Biochemist: A methionine on one of the target's helices, flanked by a leucine, a lysine and a glutamine, is the landmark of this site. The target is an SCP2 domain-containing protein from Chromadorea, possibly just one domain of it, and the binder is a helical minibinder of 91 residues.

Target sequence: MMRDRAGKPKKTGSKSKSWDIDKKDRNREKTETETKDVVKQNPDAARSVKASVLYVITQNGKEAGKFTLDLKNEPFSVYQGDVKNGEKPTATVTVDDEDFVKIASGQLAPQKALMSGKLKVKGNVMVLQKLQGVMEKQKSKL

Starting binder: SDDDDDEIAQLQYVAKWARKSVEKKLRRAKGAKAREVAKEFRTAVRLMTELKREYAAMKAGGASKSKAAKKRIKSLLRSFARRFLDLLDEV

Structure prediction before any mutation:
């Protein structure tokens, strides 16, 4: 769980902040990895989406990371950053990292998140409905 | 504008999901409270259906493009989405 990758800075109080930073990095990597797994495990559902989605992940109201889910062309891919080649995503989803995990786990309905402002979508919201179907199929396998 | 159309679509998406979720829960629910929620649900569904019909008529006539018409439709859709979400919690 705990890792010291860049050597051990001996700063008062930085231990707890360094530990918190490691948790946040793991959360970002987990959400991207889980998205890759969902697509791999559900190819027919993923094929039905026919869209690219830019996820803007925030922490405390500030952008903490981006990744693109490309289900527009095969082979499907998930990668860090904006849509490649300057293309415009079909939809951009902005959400806090903790809320994203709750939505992916089924603890928070994306429709409720939209109404409360926790989830913001620019572009075609029907892509979200198709993605929810993919996520539900993944859960039925676990 | 495009932002108004996106918001209308999002409110429709939420309201449709909430309506279907209430309907699904009511199929399994029993008792006097479930019957009272079902009555309120049917009323809300009828009113939302009438709104959709009026909006379709305005859209066919071109009046739905006005900023005032879009603002009114958004307000009504938001109210229905909220109403269905509240009913969902009561079931």
């Amino acid at each position: 769980m705990m890792r010291d990758r860049a050597g051990k800075p001996k700063k008062t109080g930085s231990k707890s902040k360094s530990w918190d930073i490691d948790k946040k990095d793991r959360n970002r990597e987990k959400t991207e990895t889980e998205t890759k797994d969902v697509v791999k495990q559900n190819p027919d559902a993923a094929r039905s989406v026919k869209a690219s989605v830019l996820y803007v992940i925030t922490q405390n109201g500030k952008e903490a990371g981006k990744f693109t889910l490309d289900l527009k062309n095969e082979p499907f891919s998930v990668y860090q950053g904006d849509v490649k080649n300057g293309e415009k995503p079909t939809a951009t989803v902005t959400v806090d990292d903790e809320d994203f995990v709750k939505i992916a786990s089924g603890q928070l309905a994306p429709q409720k998140a939209l109404m409360s402002g926790k989830l913001k979508v620019k572009g075609n919201v029907m892509v979200l409905q198709k993605l929810q179907g993919v996520m539900e199929k993944q859960k039925s396998k676990l | 504008s495009d932002d108004d159309d996106d918001e209308i679509a999002q409110l429709q998406y939420v309201a449709k999901w909430a309506r279907k979720s209430v309907e699904k829960k009511l199929r399994r629910a029993k008792g006097a409270k479930a019957r009272e929620v079902a009555k309120e649900f049917r009323t809300a569904v009828r009113l939302m259906t009438e709104l959709k019909r009026e909006y379709a008529a305005m859209k066919a006539g071109g009046a739905s493009k006005s900023k005032a018409a879009k603002k009114r439709i958004k307000s009504l859709l938001r109210s229905f989405a909220r109403r269905f979400l509240d009913l969902l919690d009561e079931v």

Structural biologist: That methionine is Met115. Every change is in the binder, and residues numbered above 100 are the target's. All structures and binding outcomes here are computed predictions, with no assay behind them.

Biochemist: Take A9D, A81V, R82M and L85Y. Ala9 grazes Val125, while Ala81, Arg82 and Leu85 on helix 3 rest against Met115, with Leu85 also reaching Lys112. Is predicted binding impaired?

Structural biologist: Yes, severely, so the start remains the working design. No reliable pose emerges. Larger side chains at 81 and 85 may crowd Met115, but no single change can be blamed.

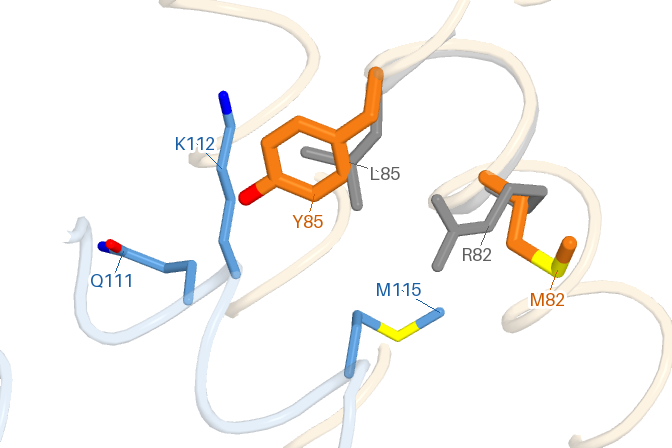
L85Y and R82M superimposed on the earlier pose near target Gln111, Lys112 and Met115, with old side chains gray, new ones orange and target residues blue. These views use one predicted model apiece and draw its polar contacts as dashes; a bond that most other predictions lack is treated as absent in the text.

Biochemist: Are Y13Q and K16L likely to reinforce the interaction? On helix 1, Tyr13 hydrogen-bonds to Gln111 and Gln132 and lies against Gln111, Leu114, Val125 and Gln129. Lys16 has no stable partner.

Structural biologist: No, they likely undermine it. Gln13 keeps only Val125, and Leu16 finds nothing. The binder shifts, moving its Trp17 toward Pro110, Val125 and Leu128. Losing the ring's broad contact probably costs something here.

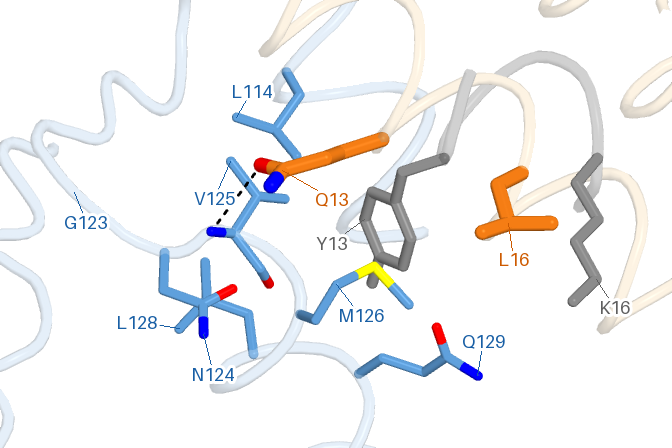
Y13Q and K16L near target Leu114, Gly123 to Met126, Leu128 and Gln129.

Biochemist: Q10S comes with Y13E, again replacing that ring. Gln10 hydrogen-bonds to the backbone of Val121 and touches Val125. Which way does predicted binding move?

Structural biologist: Sharply downward, with no dependable pose. Serine is probably too short to reach that backbone, and glutamate would put a charge beside greasy Leu114 and Val125.

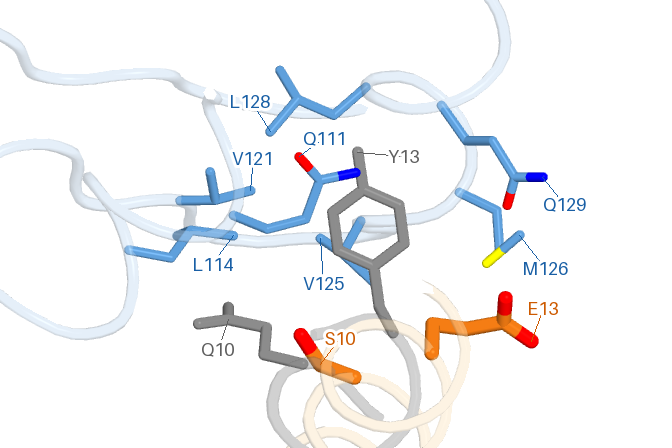
Y13E and Q10S superimposed on the earlier pose near target Gln111, Leu114, Val121, Val125, Met126, Leu128 and Gln129.

Biochemist: Do L11Q, Y13S, V14P and A81S improve modelled binding? Besides Tyr13 and Ala81, they replace Leu11, which brushes Met115, and Val14, which nestles against Gln111, Leu114 and Met115.

Structural biologist: No, it's far worse, and the binder's placement is uncertain. Proline may distort helix 1, while the other changes strip away nonpolar surface.

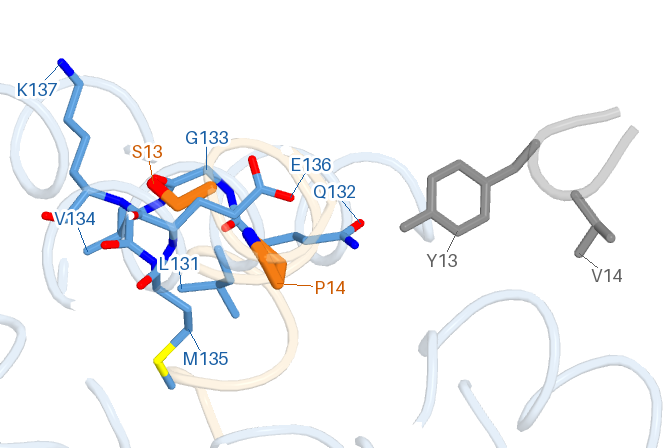
Y13S and V14P superimposed on the earlier pose, with target Leu131 to Lys137.

Biochemist: Is a design with Q10K, V14I, F80I and R82W worth pursuing? Gln10 holds the Val121 backbone, Val14 and Arg82 meet Met115, and Phe80 has no lasting target contact.

Structural biologist: No, it's predicted to bind much worse. Ile14 and Trp82 keep their predecessors' contacts, but Lys10 loses the hydrogen bond and Trp17 leaves the target's Ala109. Ile80 might disturb the binder's own packing, though the contacts can't show that.

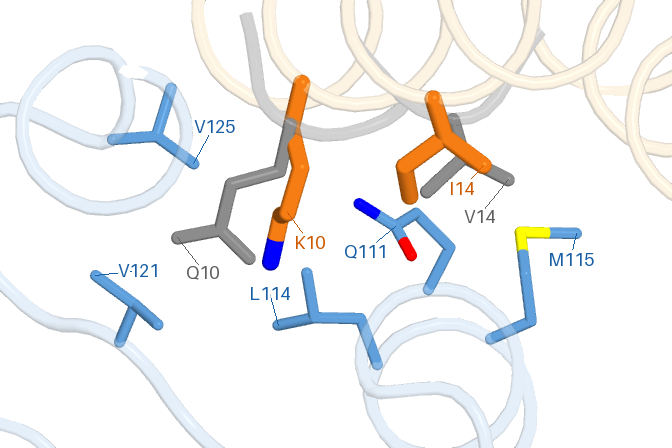
V14I and Q10K near target Gln111, Leu114, Met115, Val121 and Val125.

Biochemist: Tell me plainly whether W17Y, E40K, V45I and R82E help or harm. Trp17 lies against Ala109, Gln111 and Lys112, and Arg82 against Met115. Glu40 and Val45, on helix 2, make no steady target contact.

Structural biologist: They harm predicted binding. Tyr17 keeps Gln111 and hydrogen-bonds to Gln132 and Glu136, but leaves Ala109 and Lys112. Glu82 still touches Met115. The new polar bonds may not repay the loss of tryptophan's larger surface.

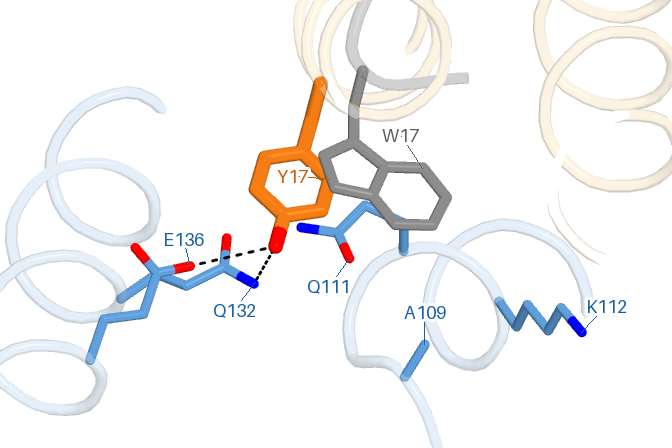
W17Y near target Ala109, Gln111, Lys112, Gln132 and Glu136.

Biochemist: Asp6 just skims Gly123, and Val14 sits against Gln111, Leu114 and Met115. Do D6N and V14K impair predicted binding?

Structural biologist: Yes, badly, and no convincing pose remains. Lysine is the likelier culprit, since burying a charge against leucine and methionine is expensive.

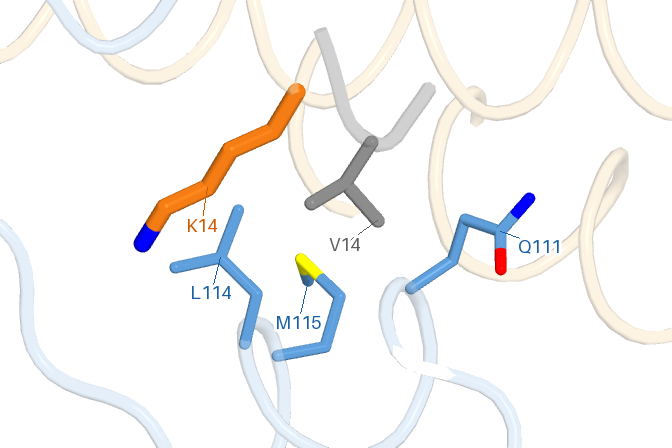
V14K near target Gln111, Leu114 and Met115.

Biochemist: Y13V and V14Q replace the neighbours that share Gln111 and Leu114. Is the interaction likely to be reinforced?

Structural biologist: No, likely much weakened. Val13 reaches only Val125, and Gln14 keeps Leu114 and Met115 but loses Gln111. The binder shifts and Gln10 lets go of Val121 and Val125. A polar amide probably suits that oily patch poorly.

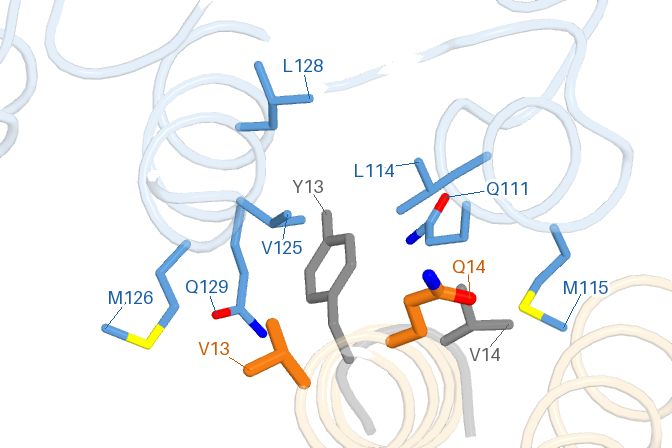
Y13V and V14Q near target Gln111, Leu114, Met115, Val125, Met126, Leu128 and Gln129.

Biochemist: What direction is predicted for A9S, Q10M, L11Y and R82P? Ala9 and Leu11 make glancing contacts, Gln10 bonds to Val121, and Arg82 leans on Met115.

Structural biologist: Steeply downward. Tyr11 and Pro82 touch Met115, and Met10 meets Leu114, but methionine can't replace the backbone hydrogen bond. Proline may also strain helix 3.

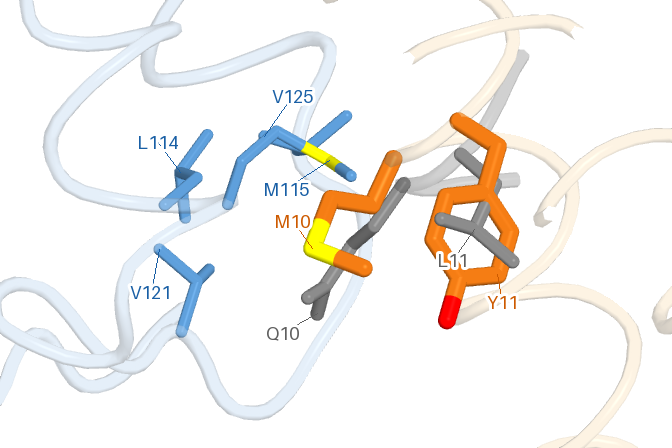
Q10M and L11Y near target Leu114, Met115, Val121 and Val125.

Biochemist: Do Y13F, R78E, L85E and L88K improve computed binding? Tyr13 bonds to Gln111 and Gln132, Leu85 covers Lys112 and Met115, Arg78 grazes Met115, and Leu88 grazes Lys112.

Structural biologist: No, it falls a long way, without a trustworthy pose. Phenylalanine lacks the hydrogen-bonding hydroxyl, Glu85 would put a charge against Met115, and Lys88 could repel Lys112. Any of these might matter.

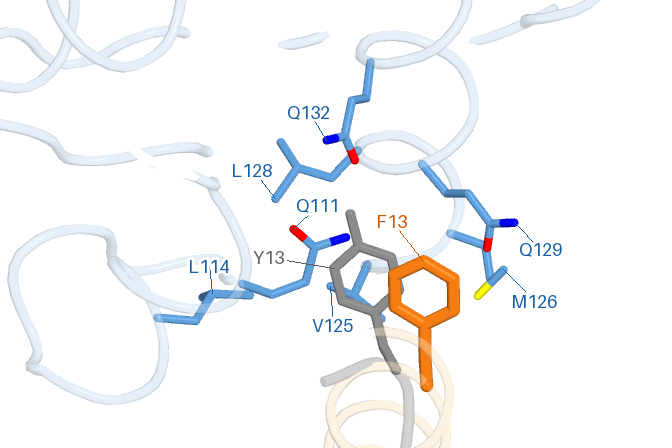
Y13F superimposed on the earlier pose near target Gln111, Leu114, Val125, Met126, Leu128, Gln129 and Gln132.

Biochemist: Leu11 and Arg78 each touch Met115 only lightly. Is L11Q with R78K worth pursuing?

Structural biologist: No, predicted binding is worse. Neither new residue holds the target, Ala81 loses Met115, and the hydrogen bonds from Gln10 to Val121 and Tyr13 to Gln111 disappear. Light contacts at the rim may help seat the centre.

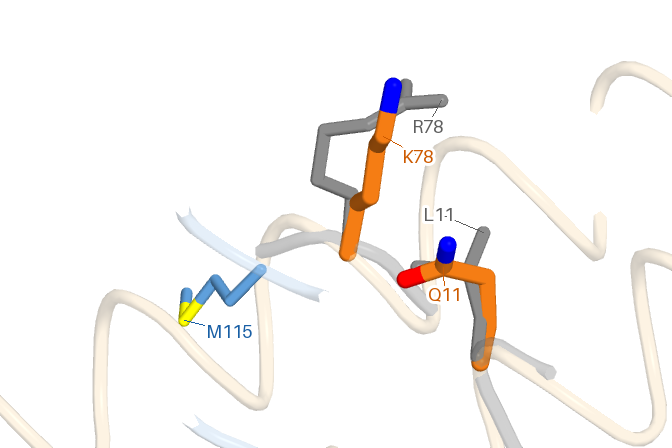
R78K and L11Q near target Met115.

Biochemist: Do D6L, Q10L, Y13N and V14L help or harm? They replace the stripe of helix 1 facing Gly123, Val121, Val125 and Leu114.

Structural biologist: They do great harm in the prediction, which settles on no clear pose. Leu10 can't hydrogen-bond through its side chain, and Asn13 is much smaller than tyrosine. Extra leucines apparently don't compensate.

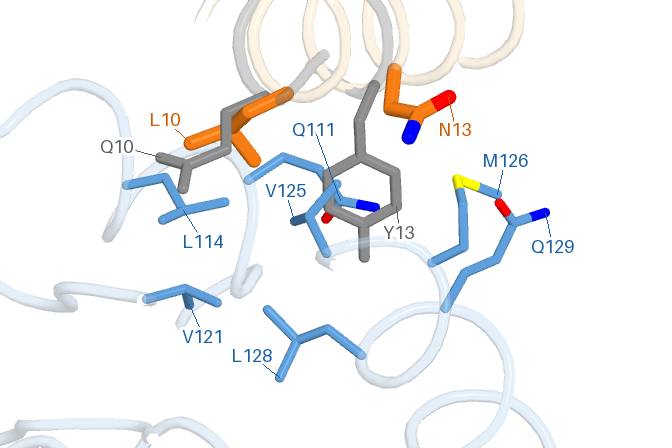
Y13N and Q10L superimposed on the earlier pose near target Gln111, Leu114, Val121, Val125, Met126, Leu128 and Gln129.

Biochemist: L11Q now pairs with L85Y, replacing one leucine that brushes Met115 and another that covers it and Lys112. Is modelled binding impaired?

Structural biologist: Yes, heavily, with no credible pose. L11Q cost less alongside R78K, which suggests that tyrosine fits poorly at 85, perhaps through its bulk.

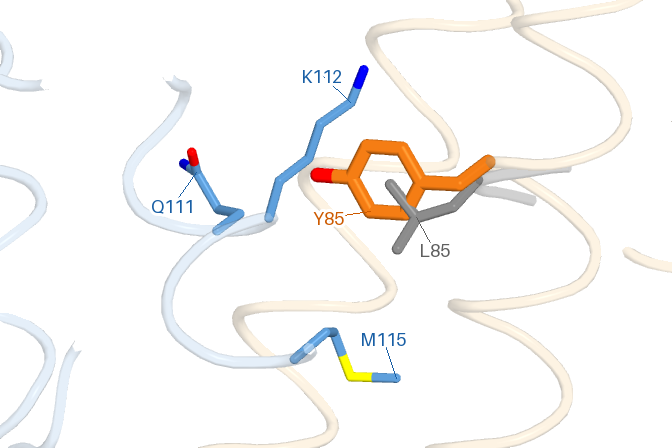
L85Y superimposed on the earlier pose near target Gln111, Lys112 and Met115.

Biochemist: Are D6A and L85M likely to reinforce the interaction? Asp6 skims Gly123, and Leu85 meets Lys112 and Met115.

Structural biologist: No, they likely undermine it greatly. Met85 keeps both partners, and Ala6 loses only a faint contact. The contacts don't explain so large a drop.

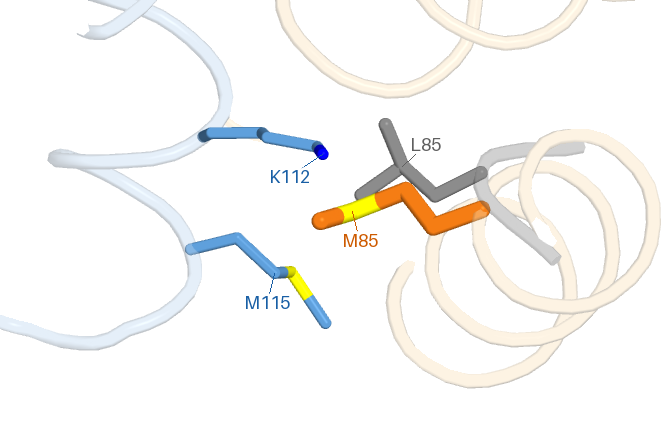
L85M near target Lys112 and Met115.

Biochemist: Ala18 on helix 1 has no steady partner, and Arg82 rests on Met115. Which way do A18S and R82W move predicted binding?

Structural biologist: Upward, and this becomes the working design. Trp82 spreads over Met115 and Ser116, and Ser18 brushes Gln111. The pose shifts: Leu11 settles on Met115, Tyr13 trades Gln111 for Met126 and a hydrogen bond to Gln129, and Gln10 loses its Val121 bond. A broad ring plausibly suits methionine, but R82W also appeared in a much weaker design, so context matters.

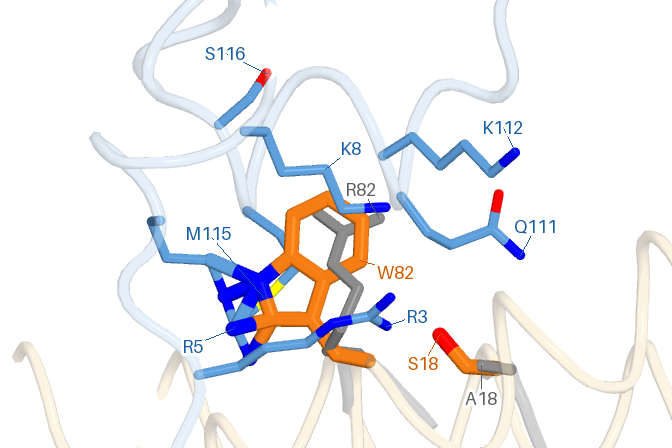
R82W and A18S, with both binders superimposed, near target Arg3, Arg5, Lys8, Gln111, Lys112, Met115 and Ser116.

Biochemist: In that design, Val14 and Ala81 both touch Met115. Do V14I and A81I improve predicted binding?

Structural biologist: Yes, it goes up, and both join the working design. Ile81 stays on Met115, Ile14 lightly touches Gln111, Leu114, Met115 and Val125, and Trp17 gains Val125. Larger nonpolar side chains may fill this pose better, though neither change is tried alone.

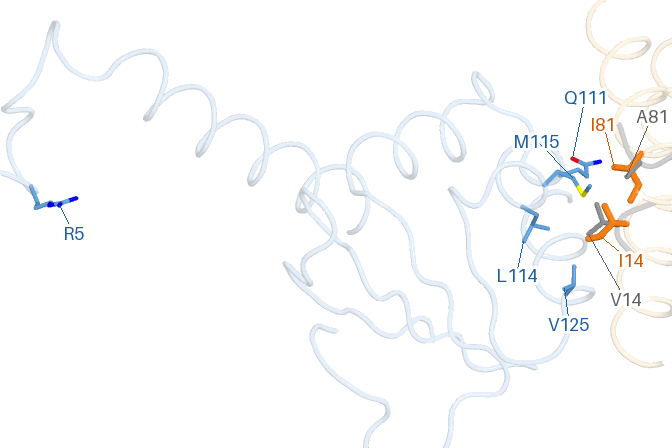
V14I and A81I near target Arg5, Gln111, Leu114, Met115 and Val125.

Biochemist: Arg78 now presses on Met115, and Asp89 forms a salt bridge with Lys112. Is R78Y with D89N worth pursuing?

Structural biologist: No, it's expected to bind far worse, and no firm pose is found. Neutral asparagine can't make that salt bridge, and tyrosine may crowd Met115.

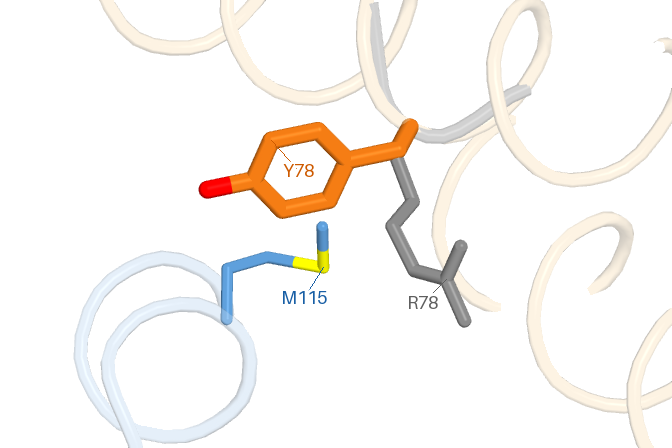
R78Y superimposed on the earlier pose near target Met115.

Biochemist: Do L11K, I14V, L85F and D89Y help or harm? Leu11 and Ile14 graze Met115, Leu85 lies against Gln111 and Lys112, and Asp89 pairs with Lys112.

Structural biologist: They harm predicted binding severely, leaving the pose unresolved. The acid facing Lys112 is gone again, two rings may crowd that spot, and Lys11 would bring charge near Met115.

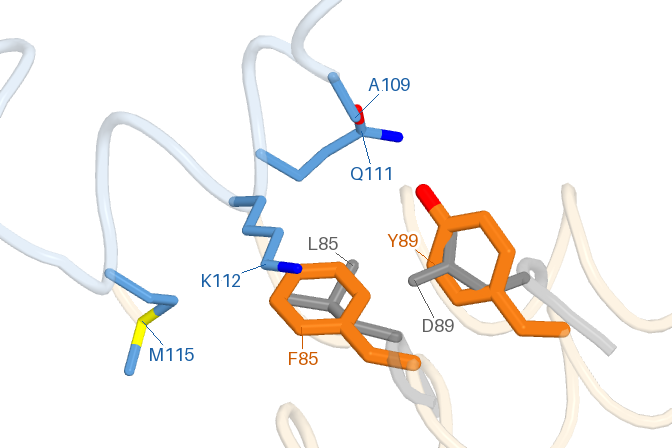
L85F and D89Y near target Ala109, Gln111, Lys112 and Met115.

Biochemist: Consider Y13Q, K20L, S21D and K71R. Tyr13 lies along Val125 and Met126 and bonds to Gln129, Ser21 bonds to Gln111, and Lys20 and Lys71 have no stable target contact. Is predicted binding impaired?

Structural biologist: Not at all; it's enhanced, and all four enter the working design. Gln13 hydrogen-bonds to Asn124 and the backbone of Val125 while still touching Val125 and Met126. Asp21 keeps the Gln111 bond, Leu20 brushes Met126 and Gln129, and Arg71 stays clear. Gln10 regains Val121, and Lys16 meets Met126. Y13Q was part of a weaker design earlier, so the shifted pose or its companions may be what lets the amide find partners.

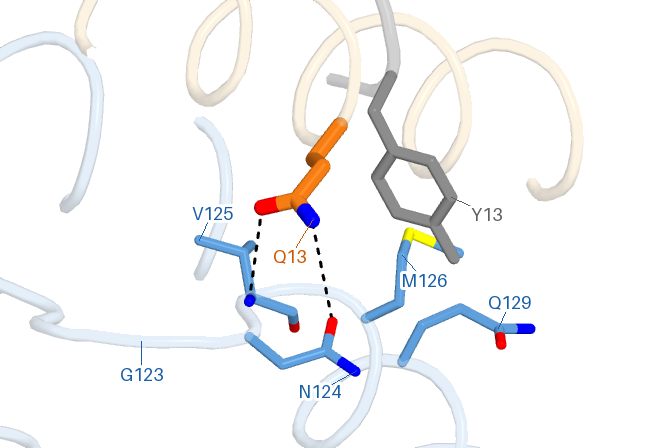
Y13Q near target Gly123, Asn124, Val125, Met126 and Gln129.

Biochemist: Which design is best overall?

Structural biologist: That one, carrying Y13Q, V14I, A18S, K20L, S21D, K71R, A81I and R82W. It's predicted to bind far better than the start, and its modelled interface is confident.

Final binder: SDDDDDEIAQLQQIAKWSRLDVEKKLRRAKGAKAREVAKEFRTAVRLMTELKREYAAMKAGGASKSKAAKRRIKSLLRSFIWRFLDLLDEV

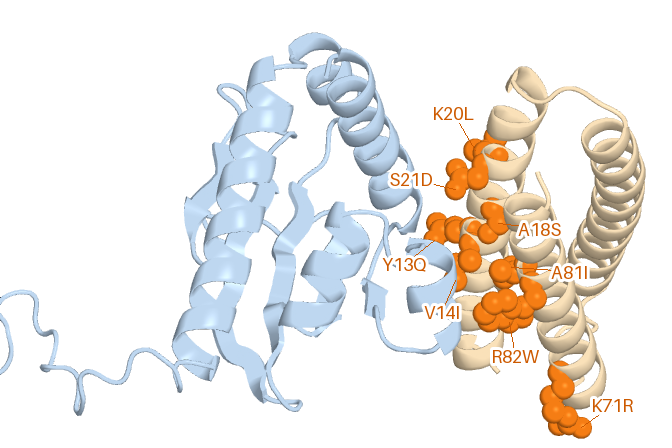
The whole final complex, with the target pale blue, the binder pale orange and side chains that differ from the start as orange spheres.

Biochemist: So what does this target want from a binder?

Structural biologist: The predictions favor a largely nonpolar collar around Met115, made of the binder's Ile14, Ile81, Trp82 and Arg78, with Leu85 alongside on Gln111 and Lys112. They favor a large aromatic at 17, where tryptophan spans Pro110, Gln111, Leu114, Val125, Leu128 and Gln129 and hydrogen-bonds to Gln132. Polar groups belong around the edge: glutamines at 10 and 13 for the backbone of Val121 and Val125, Asp21 for Gln111, Lys24 for a salt bridge to Glu136, and Asp89 for another to Lys112.

They disfavor polar or charged residues at 11 and 14, proline in the contacting helices, replacing Gln10 or Leu85, and losing the acid at 89. Every change comes with others, so these preferences are inferences, and position 13 shows how the same side chain can fare differently in a new setting.